# Mutating a minibinder against a polymerase beta nucleotidyltransferase domain protein

The target was a polymerase beta nucleotidyltransferase domain-containing protein from the Patescibacteria group.

Target sequence: MSSVQYAYMKIKVPAQLEALRNKYQLQLILLHGSHVSGKLHPKSDVDIAVVRERNNSRLDTLSLITDLGTVLATDRIDVADITHADPLFLYAVVAKSQLVAGSLSDFQALQLKAFQRYQDYQPFLKQEAQFIKEQLKTYVSA

Starting binder sequence: SITKDDLNDMAAIFSARFRNAPSLTREGNKILRKLAALLGKEDSPAFKAARKELKAFIKRYRGFFYPEDRELFKRNLEKMQ

All structures and changes in binding described here were computed, and none was measured.

## The binder's second helix and the loop before it

Step 1. After T25R, the modelled interface was more stable than that of the starting design. Thr25, in the binder's second helix, had made no lasting contact with the target. Arg25 formed a salt bridge with Asp78 on a target strand, so the gain probably came from placing a long, positive side chain within reach of that carboxylate. T25R entered the baseline, the best design so far, on which each new mutation was tried.

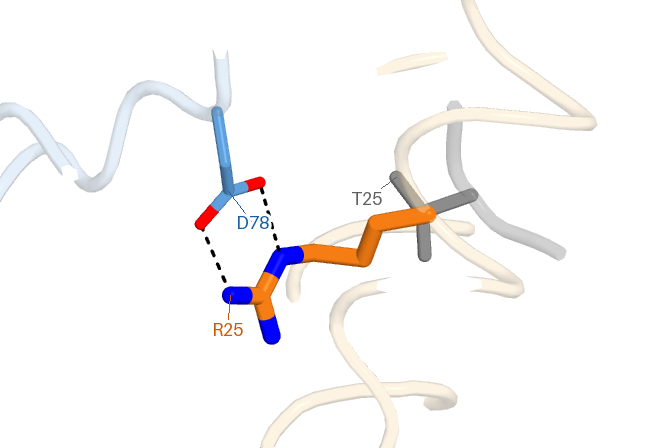
T25R beside the target's Asp78, with the old side chain in gray, the new one in orange and target residues in blue. Only one of the repeated predictions is pictured each time, with dashes for its possible hydrogen bonds; the text counts only contacts that most of the models share.

Step 2. Adding P22Q was predicted to make binding much weaker. Pro22, early in the binder's second helix, had only grazed the target's Asp78, yet the Gln22 variant could not be placed on the target with confidence. So light a contact does not explain the loss, though proline's rigid backbone may have helped shape the start of the helix. The baseline kept Pro22.

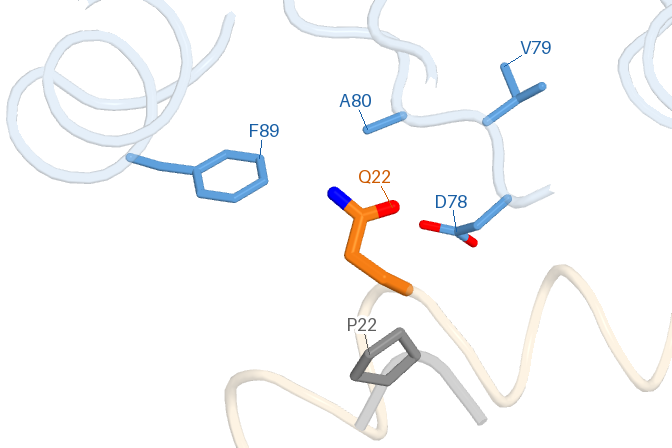
P22Q laid onto the earlier design's pose, with the target's Asp78, Val79, Ala80 and Phe89.

Step 3. R19Q, in a binder loop, favored binding in the prediction. Arg19 had formed a salt bridge with the target's Asp86 and rested against its Phe89. Gln19 kept the Phe89 contact and hydrogen-bonded to the backbone of Asp86 instead, while the binder's Arg25 gained contact with the target's Ala80. The shorter, neutral side chain may have let this region seat more snugly, outweighing the lost charge pair. R19Q joined the baseline.

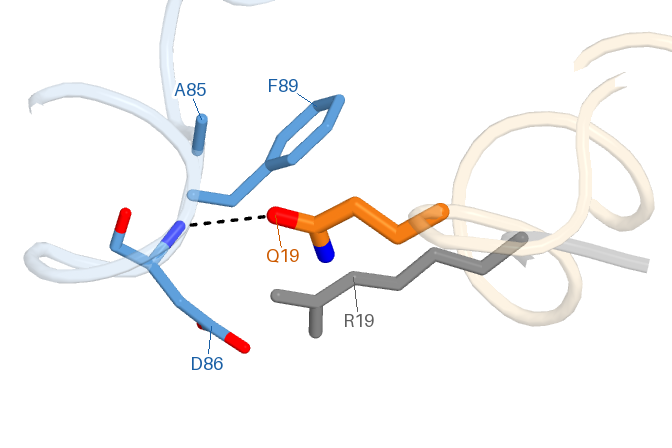
R19Q with the target's Ala85, Asp86 and Phe89.

Step 4. Predicted engagement of the target by the R33V variant was essentially unchanged. Arg33, farther along the binder's second helix, had lain against Leu62 and Ile65 of a target helix and hydrogen-bonded to its Thr66. Val33 kept only the nonpolar contacts, and a salt bridge appeared between the binder's Lys30 and the target's Asp75. Either the hydrogen bond was worth little or the new bridge offset its loss. The mutation was not kept.

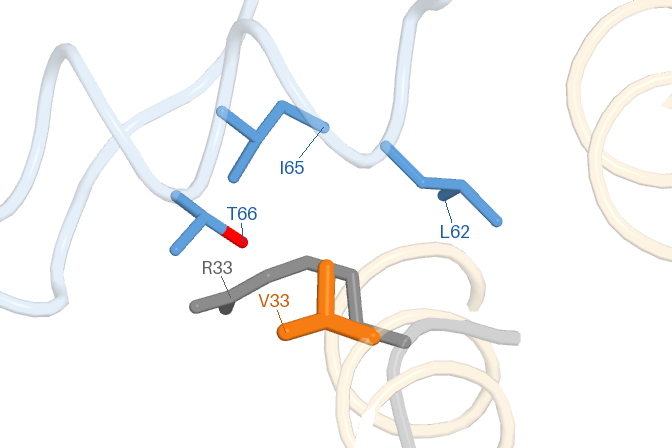
R33V with the target's Leu62, Ile65 and Thr66.

Step 5. The computed interface after N29K was about as stable as the baseline's. Asn29, in the same binder helix, had touched the target's Leu62 and Ile65, whereas Lys29 formed a salt bridge with Asp78. The binder's Lys4 gained close contact with the target's Asp60, but Arg25 lost Ala80. Since Arg25 already paired with Asp78 in the baseline, another positive partner may have had little to add. Asn29 stayed.

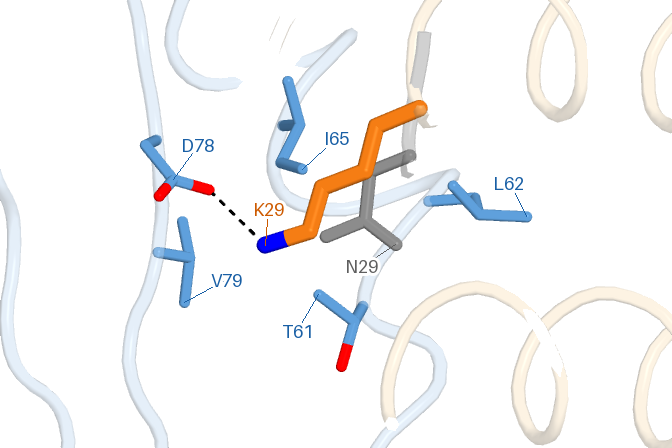
N29K with the target's Thr61, Leu62, Ile65, Asp78 and Val79.

Step 6. Adding R26E was expected to weaken binding. The binder's Arg26 had formed a salt bridge with Asp45 in a target loop and lain against Arg76 and Ile77, despite sharing Arg76's charge. Glu26 lost these contacts and put a negative charge near Asp45, probably turning attraction into repulsion. A new hydrogen bond from the binder's Ser15 to the backbone of the target's Asp81 did not compensate, and Arg26 was retained.

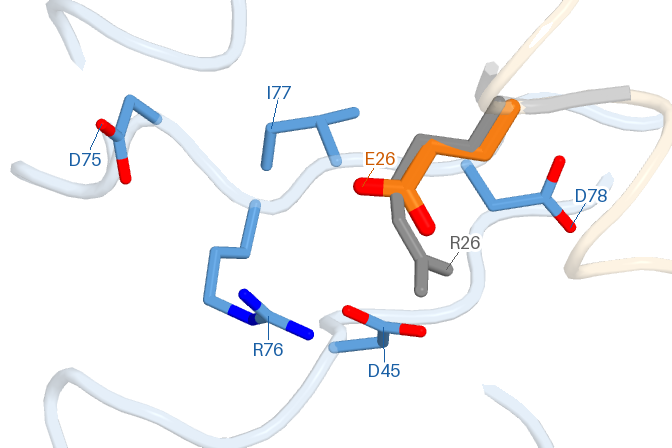
R26E with the target's Asp45, Asp75, Arg76, Ile77 and Asp78.

## The binder's first helix at Asp60 to Leu62 of the target

Step 7. A11V, in the binder's first helix, disfavored binding in the model. Both Ala11 and Val11 touched the target's Thr61 and Leu62, but the second helix suffered: Arg25 lost the target's Ala80, Asn29 lost Leu62, and Arg33 lost its hydrogen bond to Thr66. Valine's branched side chain may have been too bulky for this spot, nudging the binder out of position. The baseline kept alanine.

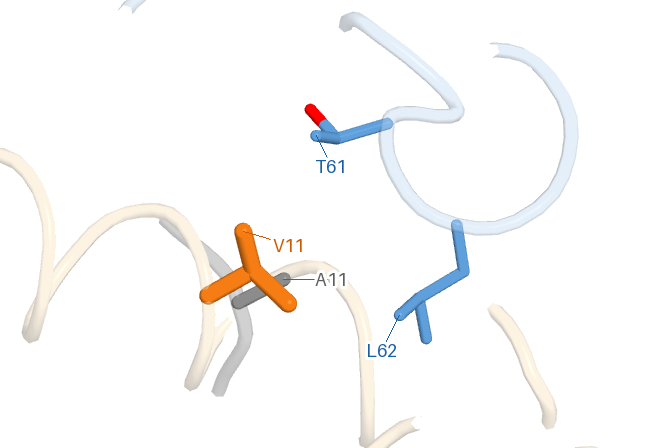
A11V with the target's Thr61 and Leu62.

Step 8. With N8R, predicted engagement of the target waned sharply. The binder's Asn8 had nestled against the target's Asp60 and Leu62, hydrogen-bonding to Asp60 and to the backbone of Thr61 and Leu62. Arg8 touched Asp60 and Arg58 but made none of those bonds, and it brought its positive charge close to that of Arg58. A short amide appeared to fit this site in a way that a long cation could not. N8R was discarded.

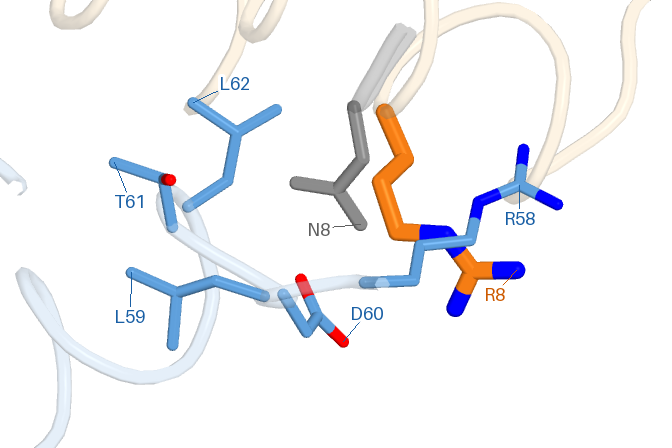
N8R with the target's Arg58, Leu59, Asp60, Thr61 and Leu62.

## The second helix across the target's strand and helix

Step 9. The modelled interface after R26H was less stable. The binder's His26 touched the target's Arg76 and hydrogen-bonded to the backbone of Ile77, but it lacked the salt bridge that Arg26 had made with Asp45. Histidine is shorter and usually neutral. Since it and glutamate both lost that bridge and both fared worse, the pairing with Asp45 probably mattered in itself. Arg26 remained.

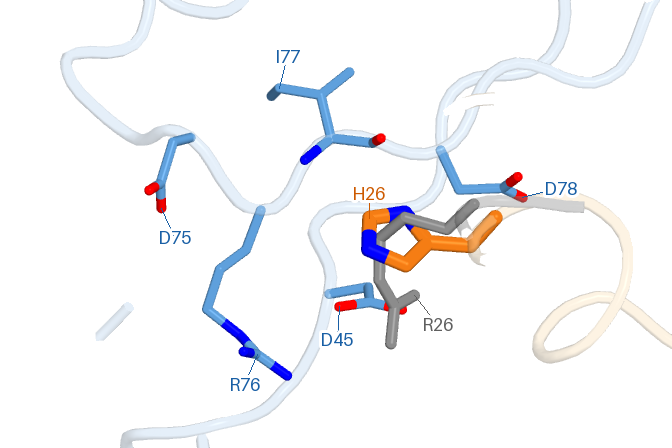
R26H with the target's Asp45, Asp75, Arg76, Ile77 and Asp78.

Step 10. Adding P22V was predicted to weaken binding greatly. As with glutamine, replacing the binder's Pro22, which merely brushed the target's Asp78, left no reliable model of the complex. A polar and a nonpolar replacement had now fared alike, suggesting that proline's compact ring or backbone constraint mattered more than polarity. The baseline was unchanged.

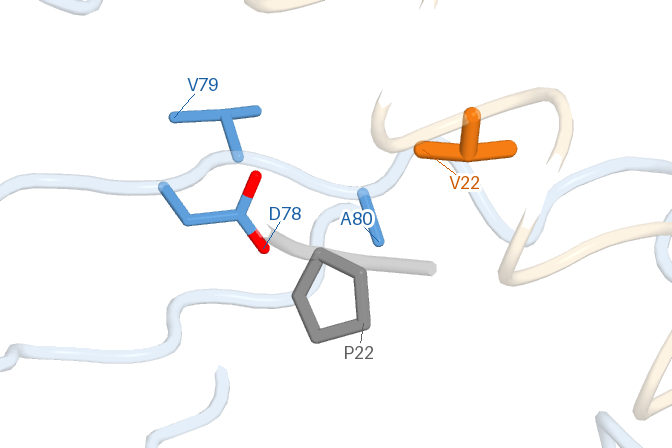
P22V superposed on the earlier design's pose, with the target's Asp78, Val79 and Ala80.

Step 11. L32M, in the binder's second helix, strongly disfavored predicted binding. Met32 touched the target's Leu62 just as Leu32 had, and the only other change was that the binder's Arg26 no longer sat close to the target's like-charged Arg76. These contacts do not account for so large a loss. Flexible, unbranched methionine may have filled the space less well than leucine, which was kept.

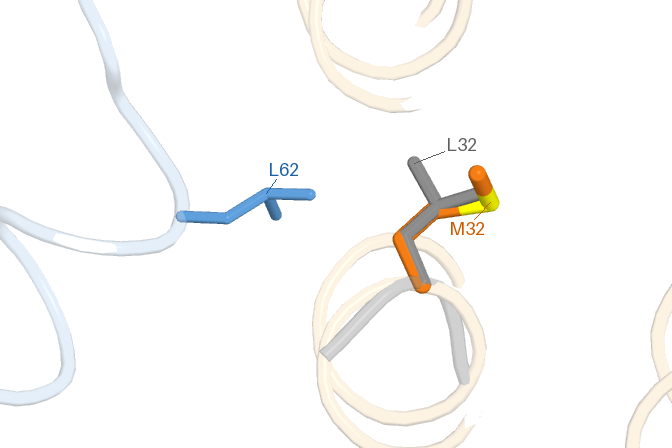
L32M with the target's Leu62.

Step 12. Computed engagement by the N29F variant persisted at about the baseline level. The binder's Asn29 had touched the target's Leu62 and Ile65, while Phe29 lay against Thr61 and Ile65. Elsewhere, the binder's Gln19 gained contact with the target's Ala85. With amide, cationic and aromatic side chains performing similarly, position 29 looked tolerant. N29F was not carried forward.

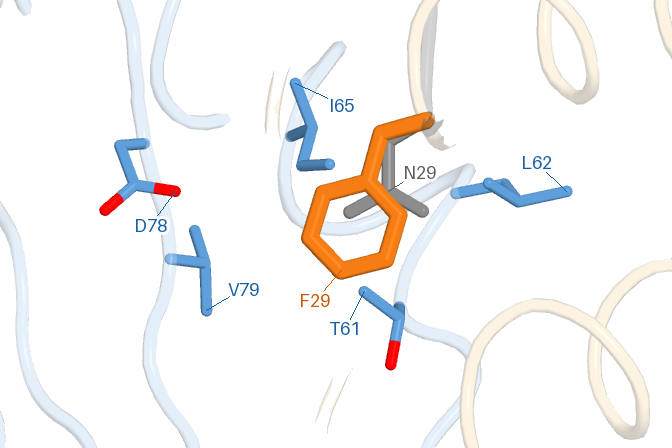
N29F with the target's Thr61, Leu62, Ile65, Asp78 and Val79.

Step 13. After R25L, the predicted interface was far less stable. In the baseline, the binder's Arg25 paired with the target's Asp78, hydrogen-bonded to the backbone of Val79 and rested against Ala80. Leu25 preserved only the Ala80 contact. The binder's Ser15 gained a hydrogen bond to the target's Asp81 backbone, while Arg33 lost its bond to Thr66. Nonpolar contact apparently could not replace arginine's charged, hydrogen-bonding tip, so Arg25 stayed.

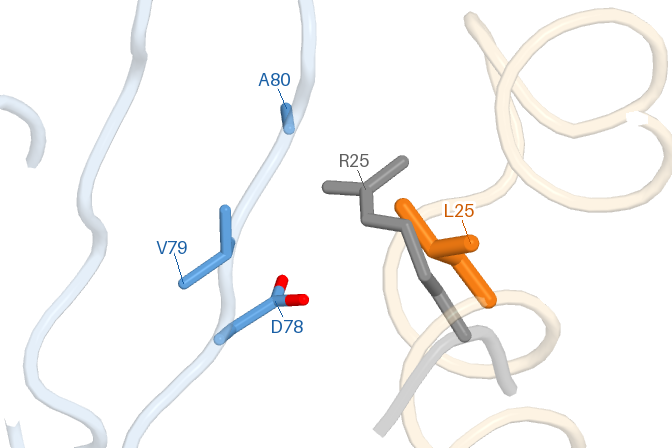
R25L with the target's Asp78, Val79 and Ala80.

Step 14. Adding R25T, which restored the starting residue, was expected to make binding much weaker. Thr25 kept none of arginine's contacts with the target's strand. The binder's Gln19 also lost the target's Phe89, and Asn29 lost Ile65. These wider losses suggested that Arg25 helped seat other parts of the binder, and it remained in the baseline.

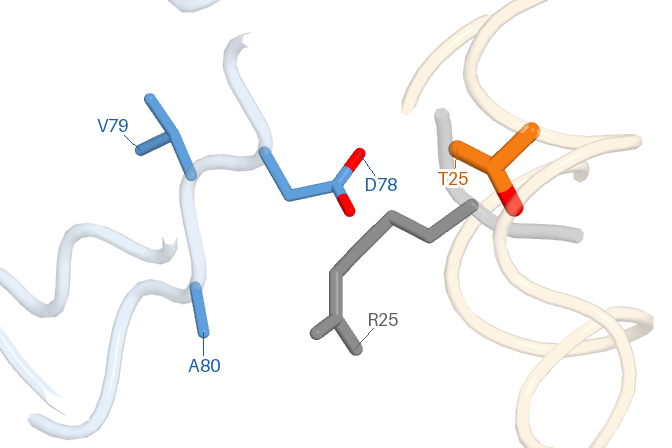
R25T with the target's Asp78, Val79 and Ala80.

## Both binder helices at the target's Leu62

Step 15. L32N weighed heavily against binding in the prediction. The binder's Asn32 still touched the target's Leu62, and Arg26 even gained a salt bridge with the target's Asp47. A polar amide is a poor partner for leucine, but nonpolar methionine had also fared badly, so leucine's particular shape probably counted, whether at the interface or within the binder's own fold. Leu32 was retained.

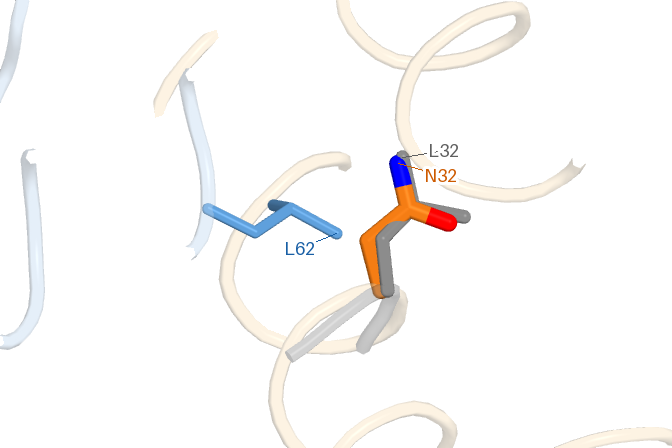
L32N with the target's Leu62.

Step 16. Predicted engagement by the N8S variant fell steeply, and no bound arrangement could be modelled with confidence. Serine is polar but shorter than asparagine, and it probably could not reproduce the hydrogen bonds from the binder's Asn8 to the target's Asp60 and the Thr61 and Leu62 backbone. With both a longer and a shorter residue faring poorly, this site seemed to demand precise geometry. Asn8 stayed.

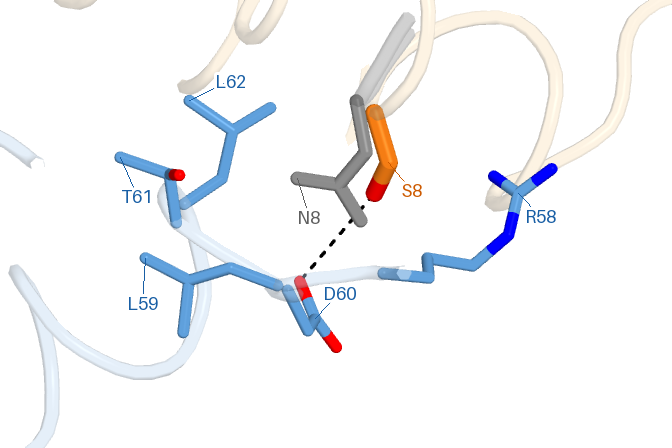
N8S with the target's Arg58, Leu59, Asp60, Thr61 and Leu62.

## The flanks of the interface

Step 17. The modelled interface after S15N was more stable. Ser15, in the binder's first helix, had only skimmed Asp81 on the target's strand. Asn15 lay against that residue and hydrogen-bonded to its backbone, and the binder's Gln19 added a hydrogen bond to the target's Asp86. The amide's extra reach plausibly turned a marginal contact into a useful one. S15N was added to the baseline.

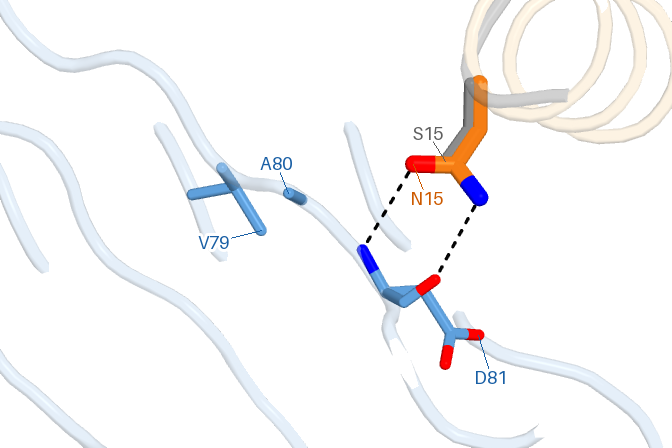
S15N with the target's Val79, Ala80 and Asp81.

Step 18. Adding R33L was predicted to make no real difference to binding. The binder's Leu33 kept arginine's contacts with the target's Leu62 and Ile65 but not its hydrogen bond to Thr66, while the binder's Ala11 and Asn29 lost touch with Leu62. Together with the valine result, this suggested that nonpolar contact sufficed at position 33. The baseline kept Arg33.

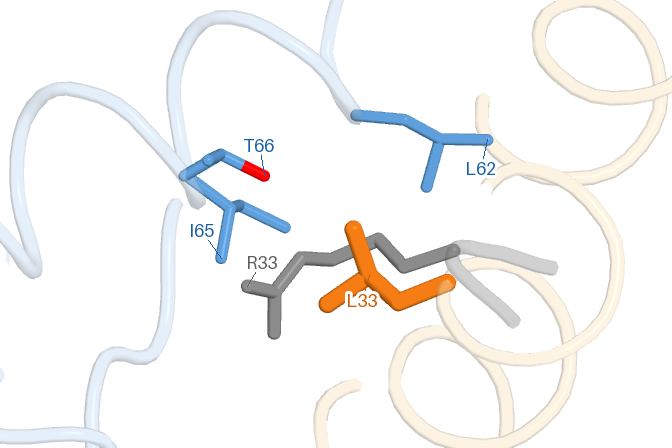
R33L with the target's Leu62, Ile65 and Thr66.

Step 19. N20Y, in the binder's loop, had a roughly neutral influence on predicted binding. Asn20 had made only glancing contact with the target's Phe89. Tyr20 lay against it and hydrogen-bonded to its backbone and to Asp86. The added contacts brought no clear gain, for reasons the model did not reveal, and N20Y was left out.

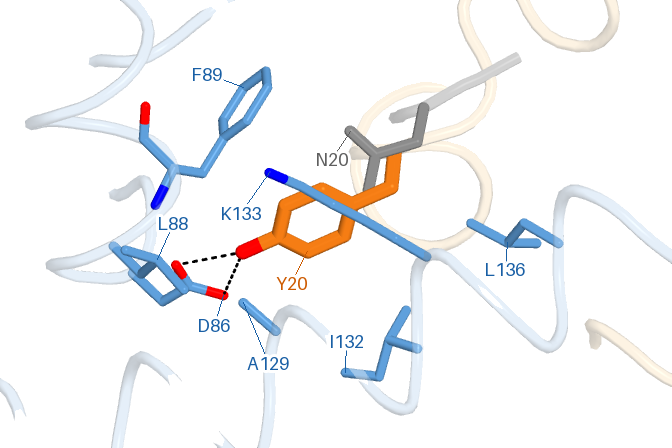
N20Y with the target's Asp86, Leu88, Phe89, Ala129, Ile132, Lys133 and Leu136.

## The whole interface

The best design carried S15N+R19Q+T25R. It was predicted to bind far better than the starting design, and its interface was modelled with confidence.

Final binder sequence: SITKDDLNDMAAIFNARFQNAPSLRREGNKILRKLAALLGKEDSPAFKAARKELKAFIKRYRGFFYPEDRELFKRNLEKMQ

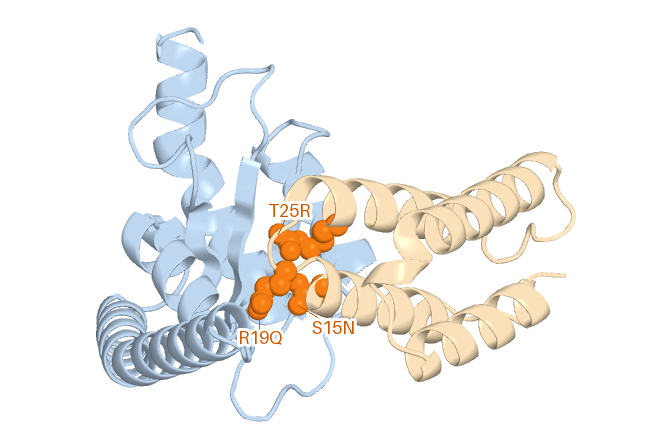
The whole final complex, with the target in pale blue, the binder in pale orange and the side chains that differ from the start as orange spheres.

The predictions favored a binder that combined close packing around the target's Leu62 with well-placed polar partners for its aspartates and backbone. Near Leu62, that meant asparagine at binder position 8 for its hydrogen bonds, small alanine at 11 and leucine at 32. The binder's Lys4 and Asp9 also paired with the target's Asp60 and Arg58, though neither was varied.

On the acidic side, the predictions favored arginine at binder positions 25 and 26, reaching the target's Asp78 and Asp45, with proline preserved at 22. Neutral amides did best at 15 and 19, where they bonded to the backbone of the target's Asp81 and Asp86. Binder positions 20, 29 and 33 accepted the replacements tried without benefiting.

The changes to avoid were extra bulk at binder position 11, shorter or uncharged residues at 25 and 26, a negative charge facing the target's Asp45, and replacement of the binder's Asn8, Pro22 or Leu32, even by a chemically similar residue.